Side-chain swaps in a nanobody against shikimate kinase

The target is shikimate kinase from Lachnospiraceae, with this sequence: MNSLQKQHLILIGFMGTGKSTVARQLSRQLELPFFEMDEMIVQEQGMEISNIFQEKGEAYFRDLETALLKKLLQEEKGILSCGGGIILRDENIQAMKKHGTVILLTAKPETILKRVQHNQSRPVLNGKKNIDDITKLMKEREERYHMTADILISTDGKSLSQICEEIADMITK

The starting nanobody, numbered sequentially along its chain, is: QVQLVESGGGLVQAEGSLRLSCLVSGDNFSEYILGWYRQAPGKQREFVARILRSGGATYADSVRGRFTISKDNSKKTLYLQMGSLQPEDTAVYYCRLADGLNYWGQGTQVTVSS

The predicted pose of the binder on its target:
Amino acid sequence: MNSLQKQHLILIGFMGTGKSTVARQLSRQLELPFFEMDEMIVQEQGMEISNIFQEKGEAYFRDLETALLKKLLQEEKGILSCGGGIILRDENIQAMKKHGTVILLTAKPETILKRVQHNQSRPVLNGKKNIDDITKLMKEREERYHMTADILISTDGKSLSQICEEIADMITK
Amino acid sequence: QVQLVESGGGLVQAEGSLRLSCLVSGDNFSEYILGWYRQAPGKQREFVARILRSGGATYADSVRGRFTISKDNSKKTLYLQMGSLQPEDTAVYYCRLADGLNYWGQGTQVTVSS
Repeated sequence: MNSLQKQHLILIGFMGTGKSTVARQLSRQLELPFFEMDEMIVQEQGMEISNIFQEKGEAYFRDLETALLKKLLQEEKGILSCGGGIILRDENIQAMKKHGTVILLTAKPETILKRVQHNQSRPVLNGKKNIDDITKLMKEREERYHMTADILISTDGKSLSQICEEIADMITK
Repeated sequence: QVQLVESGGGLVQAEGSLRLSCLVSGDNFSEYILGWYRQAPGKQREFVARILRSGGATYADSVRGRFTISKDNSKKTLYLQMGSLQPEDTAVYYCRLADGLNYWGQGTQVTVSS
């Protein structure tokens, strides 16, 4: 059985599920570098994602996202924290499944809403700040998240330590 | 913003040695996972070595036993001691910090003559 420590660990999930926090903690526990893909795009472009959408369009952002994903999967084994829309392109899904173990972090719509109510940096959520809007967006993406994931981890009611322990247990099987 | 500055490259004969240094400007140096990468002309940048928070090291198979990565937390400096150098080690060597964001140094040229 191949060790998952020889492959990338790829965190996917809806915004507000704690992907970044989990990635940082896993980085400490597994002593692997981690990559915040959305923040790396911001770093490279010199502008916030909402401004990229507004000024250059969503398709432009998705091209940057795909290019960064493929570059990271070719260069260094590590932990990738992906943006919520990473699964919208089949080529991203194929690249992730080929080069790593995909871990889906989930949370209930109520949890997501509470986490994102004051966050304007998420363009797909602008104007969608109630439970019904969040639930609809999550449902639109649900099938693609589940088809992509190798491991599903619910974050509701769990500490960071519990979540990371569950992930560590699952990747050592 | 973190800055990484490499030094110590140069021309060396096969079987020779060099020591590369990378000065890191970040305040959280001891917590960084740091690495060396290299890029030969016309090739993709490749992993060479990584030093862990614990001080342990991971090496690419092509350099294991010949290269030693280390760090000095008080000087915020990462090192790569390169021994038994071969012409195929000729490349630009880069220091890398990947801790959420991705930072690279400017690179230092290492040329190994046969």

Every structure and outcome described here is computed, and nothing about binding has been measured.

Round 1 makes the swap L52S in the nanobody's CDR2, and the variant ranks level with its parent, the best design so far. Leucine rests against the target's loop residue E31, and the much smaller serine does the same, which suggests that this contact does not need a large hydrophobic side chain. Nearby, the binder's R53 comes close to the target's R28, a pairing of like charges. The parent stays as it is.

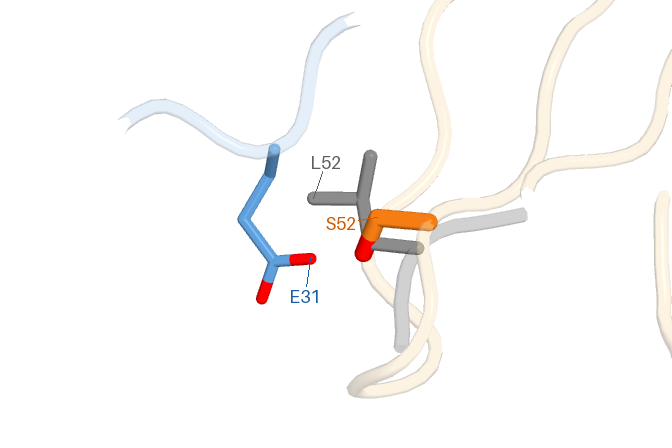
L52S beside the target's E31, with the old side chain in gray, the new one in orange and target residues in blue. In every panel, a dashed line is a polar contact in that particular model; only those that persist from model to model count as bonds in the text.

Round 2 tries R96H in CDR3, which ranks lower. In the parent, the arginine lies against the target's F35 and forms salt bridges with the acidic loop residues E75 and E76. With histidine, the prediction no longer settles on a reliable placement for the nanobody. Histidine is shorter and mostly uncharged at neutral pH, so it is probably a poor partner for this acidic patch. R96 is retained.

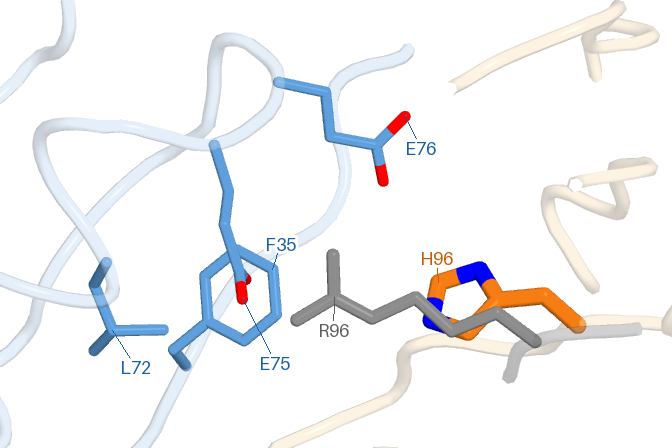
R96H with the target's F35, L72, E75 and E76.

Round 3 combines L52S/N102S, and the pair ranks higher. This time the binder's S52 adds a hydrogen bond to its contact with the target's E31, something a hydroxyl can offer a carboxylate and leucine cannot. In CDR3, N102 leans on the target's helix residue M40, whereas S102 only grazes M40 and Q43. Since L52S alone made no difference, the gain may come from N102S or from the combination, but N102S is never tested by itself. Both swaps enter the parent.

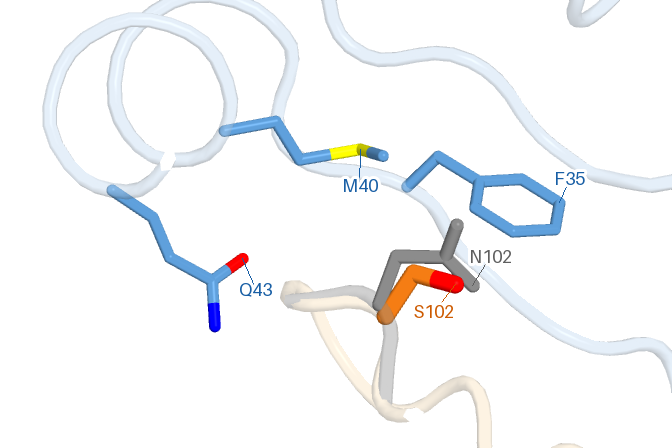
N102S with the target's F35, M40 and Q43.

Round 4 brings I33T to CDR1 and leaves the ranking about the same. The binder's isoleucine spans the target's E31, L32 and P33, while threonine reaches only P33. Giving up the wider contact at no apparent cost suggests that the proline is the partner that counts here. The parent keeps isoleucine.

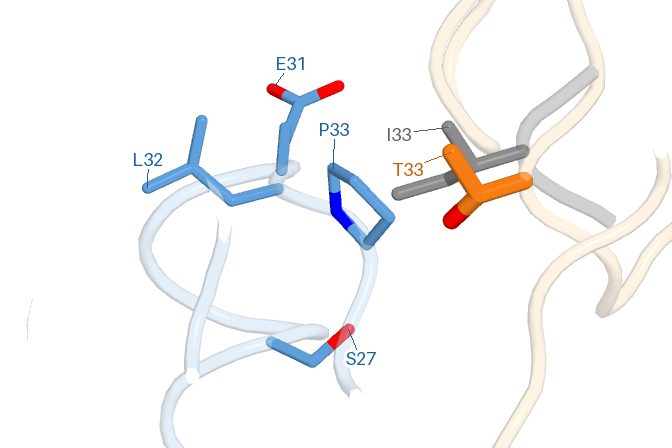
I33T with the target's S27, E31, L32 and P33.

In round 5, the CDR3 swap A98M ranks higher. Alanine touches only the target's F35, but methionine extends across both F35 and P33. These rings form a nonpolar surface, and a long, flexible side chain plausibly covers it better than a methyl group can. The binder's I33 meanwhile loses touch with the target's E31. M98 is carried forward.

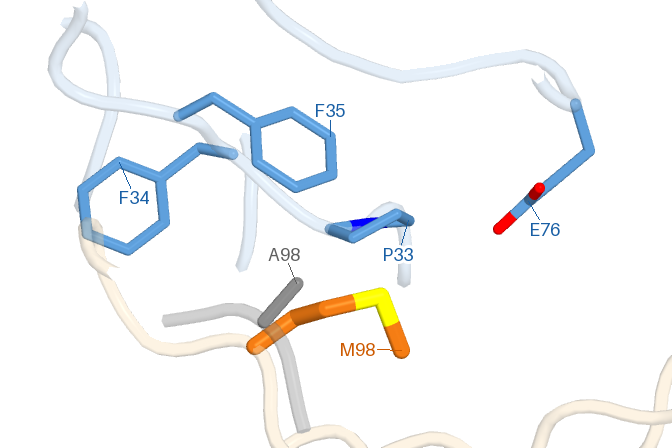
A98M with the target's P33, F34, F35 and E76.

Round 6 changes neighbouring CDR3 residues with G100P/L101P, and the design ranks far lower. In the parent, the backbone of G100 hydrogen-bonds to the backbone of the target's F34 and E36, along a strand, while L101 sits against the helix residues E39, M40 and Q43. With the prolines, no dependable bound arrangement emerges. Proline lacks a backbone NH and restricts the shape of the chain, so it could well disrupt this pairing, though the effects of the two swaps cannot be separated. Neither is kept.

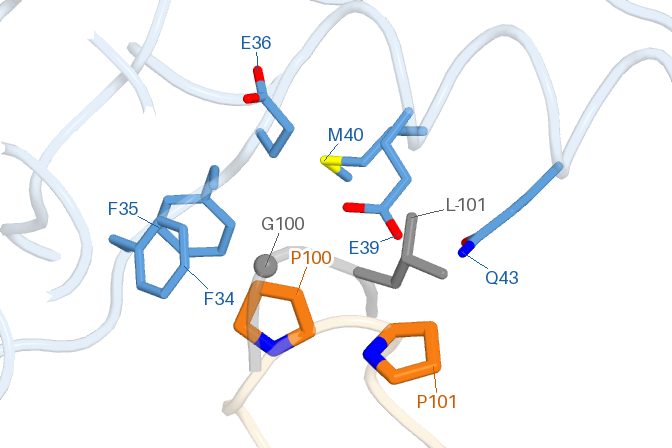
G100P/L101P with the target's F34, F35, E36, E39, M40 and Q43.

Round 7 tests L101Y alone, and it ranks far lower than the parent. Tyrosine makes a hydrogen bond to the target's E39 and still lies against E39 and Q43, but the contact leucine has with M40 is gone. A likely reading is that the large, rigid ring fits this part of the helix badly. A new hydrogen bond does not guarantee a better design, particularly when it displaces a nonpolar contact. Leucine stays.

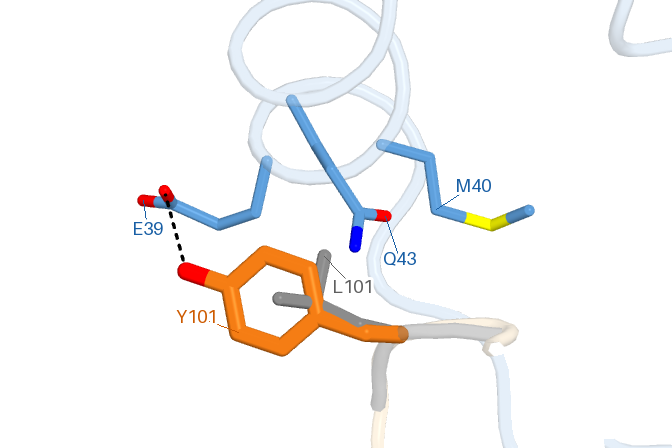
L101Y with the target's E39, M40 and Q43.

With D99H, also in CDR3, round 8 produces a design that ranks higher. Aspartate forms a salt bridge with the target's helix residue R24. Histidine holds R24 by a hydrogen bond instead and also settles against the target's F34, so its ring may be useful because it serves a polar and an aromatic neighbour at once. Other contacts shift too: the binder's R53 gains a backbone hydrogen bond to the target's E31, its R50 loses a salt bridge with E76, and its R96 leaves F35. H99 joins the parent.

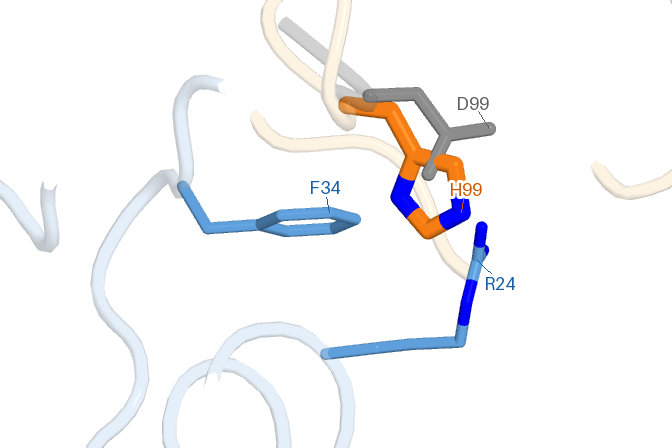
D99H with the target's R24 and F34.

Round 9 pairs R96K/H99L, and the result ranks far lower. The parent's R96 is now salt-bridged to the target's E75, whereas lysine pairs with E76 instead. L99 preserves the contact with the target's F34 but has no polar group to bond with R24. The binder's R50 regains its salt bridge with E76, and its framework residue F47 loses contact with that same glutamate. The lost link to E75 or the one to R24 could account for the drop, and this variant cannot tell them apart. Both swaps are discarded.

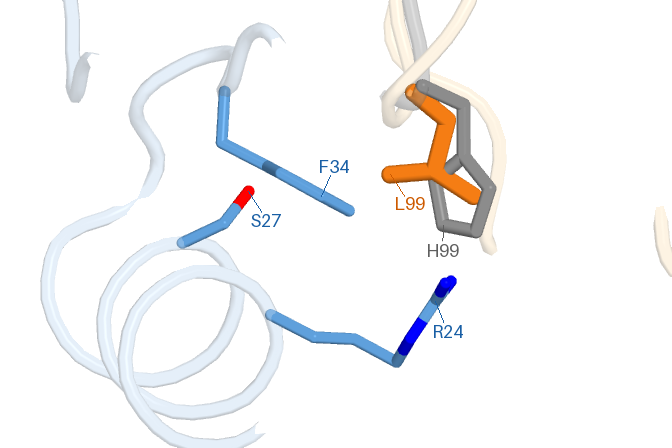
H99L with the target's R24, S27 and F34.

Round 10 makes the single swap R96I, which ranks lower. The salt bridge with the target's E75 disappears, and isoleucine finds no lasting contact with the target. The binder's framework residue Y37 picks up E75, touching it and forming a hydrogen bond, but that evidently does not compensate. Taken with the histidine and lysine variants, this suggests that position 96 needs a positive charge that engages E75. The arginine remains.

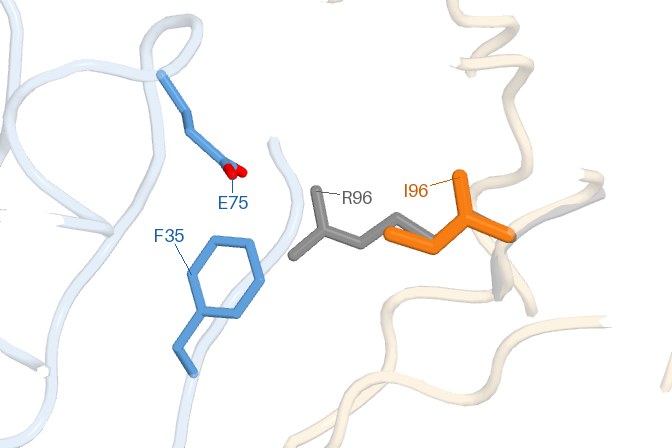
R96I with the target's F35 and E75.

Round 11 turns to CDR2 with S54F, and the variant ranks lower. Serine hydrogen-bonds to the target's E31 through both its backbone and its side chain. Phenylalanine merely rests against the glutamate, with those bonds gone. Placing a hydrophobic ring beside a carboxylate probably removes polar partners that the charge needs, so the parent keeps S54.

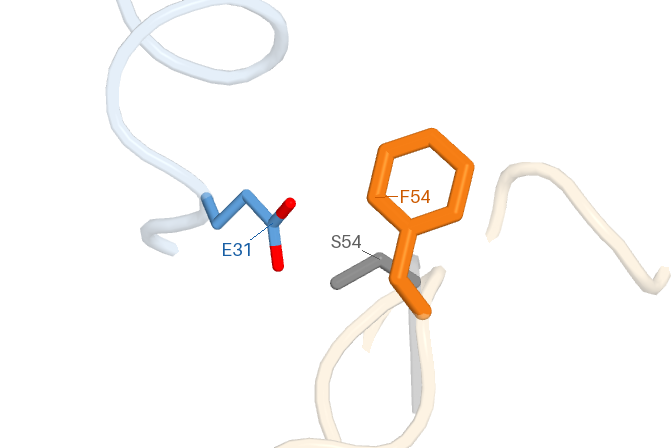
S54F with the target's E31.

In round 12, L101V ranks on a par with the parent. Valine is shorter than leucine, yet it meets the same target residues, E39, M40 and Q43. Set beside the tyrosine result, this suggests that the site accepts a compact aliphatic side chain of either length, provided it still reaches M40. With nothing gained, leucine is retained.

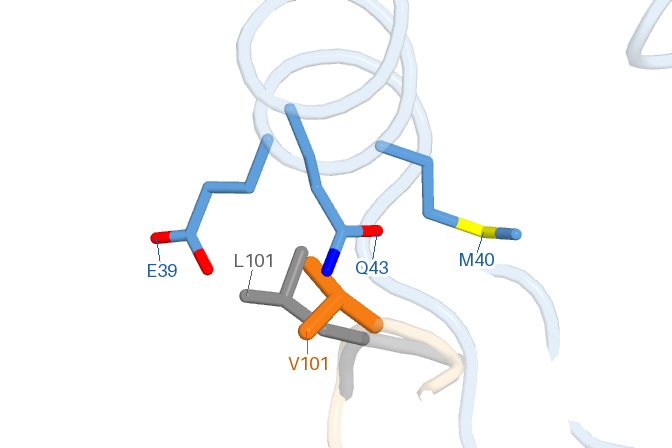
L101V with the target's E39, M40 and Q43.

Round 13 introduces I33L in CDR1, and this design ranks far lower. Leucine touches the target's L32 and P33 just as isoleucine does, so the direct contacts do not explain the result. The differences appear in CDR2, where the binder's R50 loses a hydrogen bond to the backbone of the target's K77 and its R53 loses the backbone hydrogen bond to the target's E31. Moving the side chain's branch one carbon outward may disturb how the adjacent CDR2 sits. The swap is dropped.

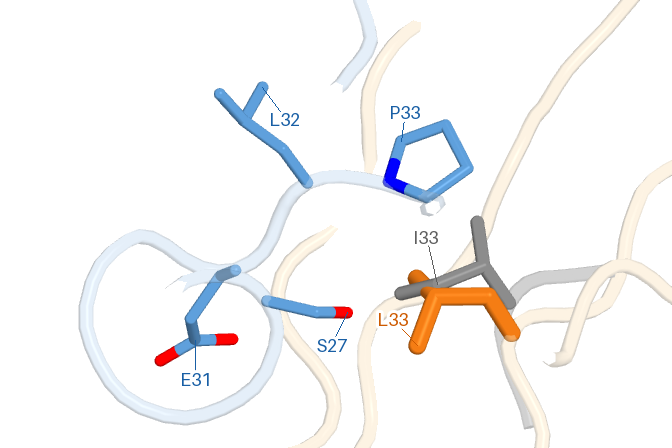
I33L with the target's S27, E31, L32 and P33.

Round 14 returns to I33T, now in a parent carrying M98 and H99, and it ranks higher. Threonine gives up the target's L32 and keeps P33. The binder's R53 exchanges its backbone hydrogen bond to the target's E31 for a salt bridge and close side-chain contact with that residue. Threonine branches at the same carbon as isoleucine but is smaller, which may preserve the local shape while letting CDR2 sit more favorably. The same swap was neutral in round 4, so its value seems to depend on the residues around it. T33 is adopted.

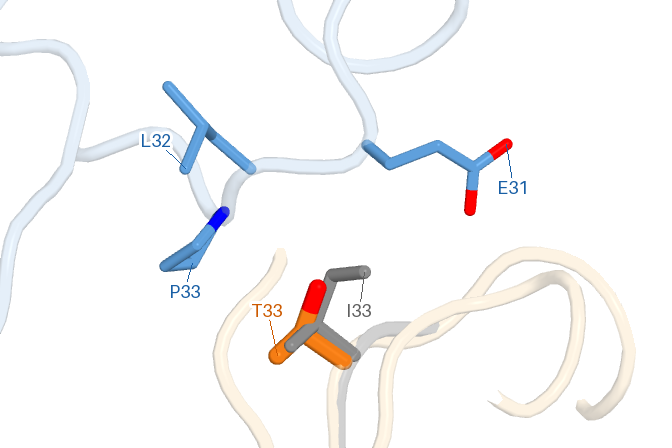
I33T with the target's E31, L32 and P33.

Round 15 replaces CDR2 arginines with R50K/R53L, and the variant ranks far lower. R50 lies against the target's P33 and hydrogen-bonds to the backbone of K77, whereas lysine only brushes P33, E76 and K77. R53 touches the target's R28 and E31 and forms a salt bridge with the latter, while leucine keeps only the R28 contact. Removing the like-charge pairing with R28 apparently does not offset these losses, although neither swap can be blamed alone. The parent is unchanged.

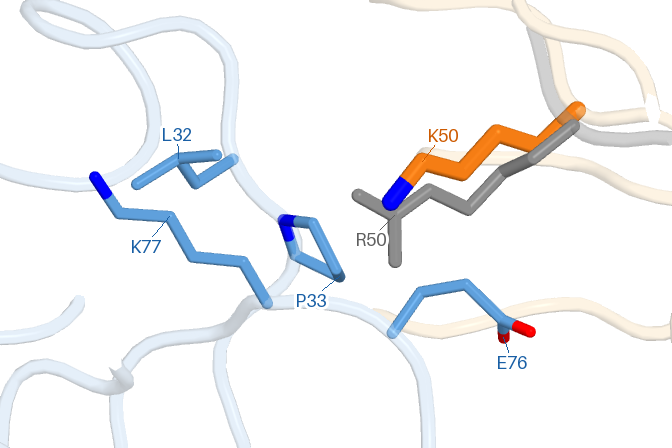
R50K with the target's L32, P33, E76 and K77.

The best design overall is the one from round 14, carrying I33T/L52S/A98M/D99H/N102S. It ranks far higher than the starting nanobody, and its interface is predicted with confidence. Its sequence is: QVQLVESGGGLVQAEGSLRLSCLVSGDNFSEYTLGWYRQAPGKQREFVARISRSGGATYADSVRGRFTISKDNSKKTLYLQMGSLQPEDTAVYYCRLMHGLSYWGQGTQVTVSS

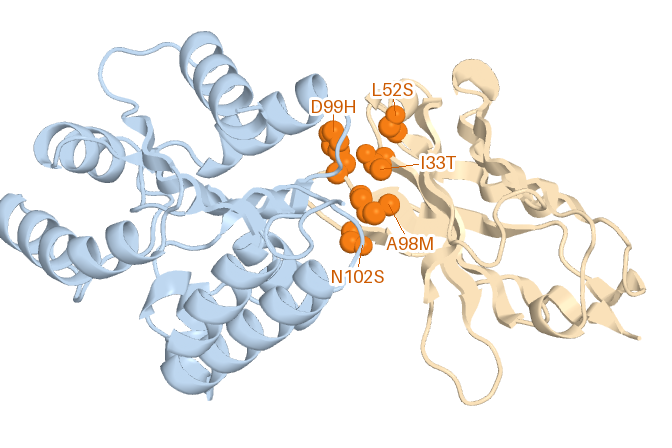
The whole final complex, with the target in pale blue, the nanobody in pale orange and the side chains that differ from the start as orange spheres.

Against this target, the predictions favor a CDR3 that pairs with the strand at F34 to E36 through the backbone of the binder's G100, with side chains matched to the surfaces on either side. That means arginine at 96 for the target's E75, a long nonpolar residue such as methionine at 98 over P33 and F35, and histidine at 99 for R24 and F34. Position 101 takes leucine or valine against the helix at M40, and the best design has a small serine at 102, whose backbone hydrogen-bonds to the target's Q43.

Around the target's E31, the predictions favor polar partners: the binder's S52 and S54 for hydrogen bonds and R53 for a salt bridge. The binder's R50 reaches the backbone of K77, and a small branched threonine at 33 sits on the target's P33. The choices to avoid are histidine or isoleucine at 96, aromatic rings at 54 or 101, and leucine at 33, along with the pairs G100P/L101P, R96K/H99L and R50K/R53L, whose members are tested only together.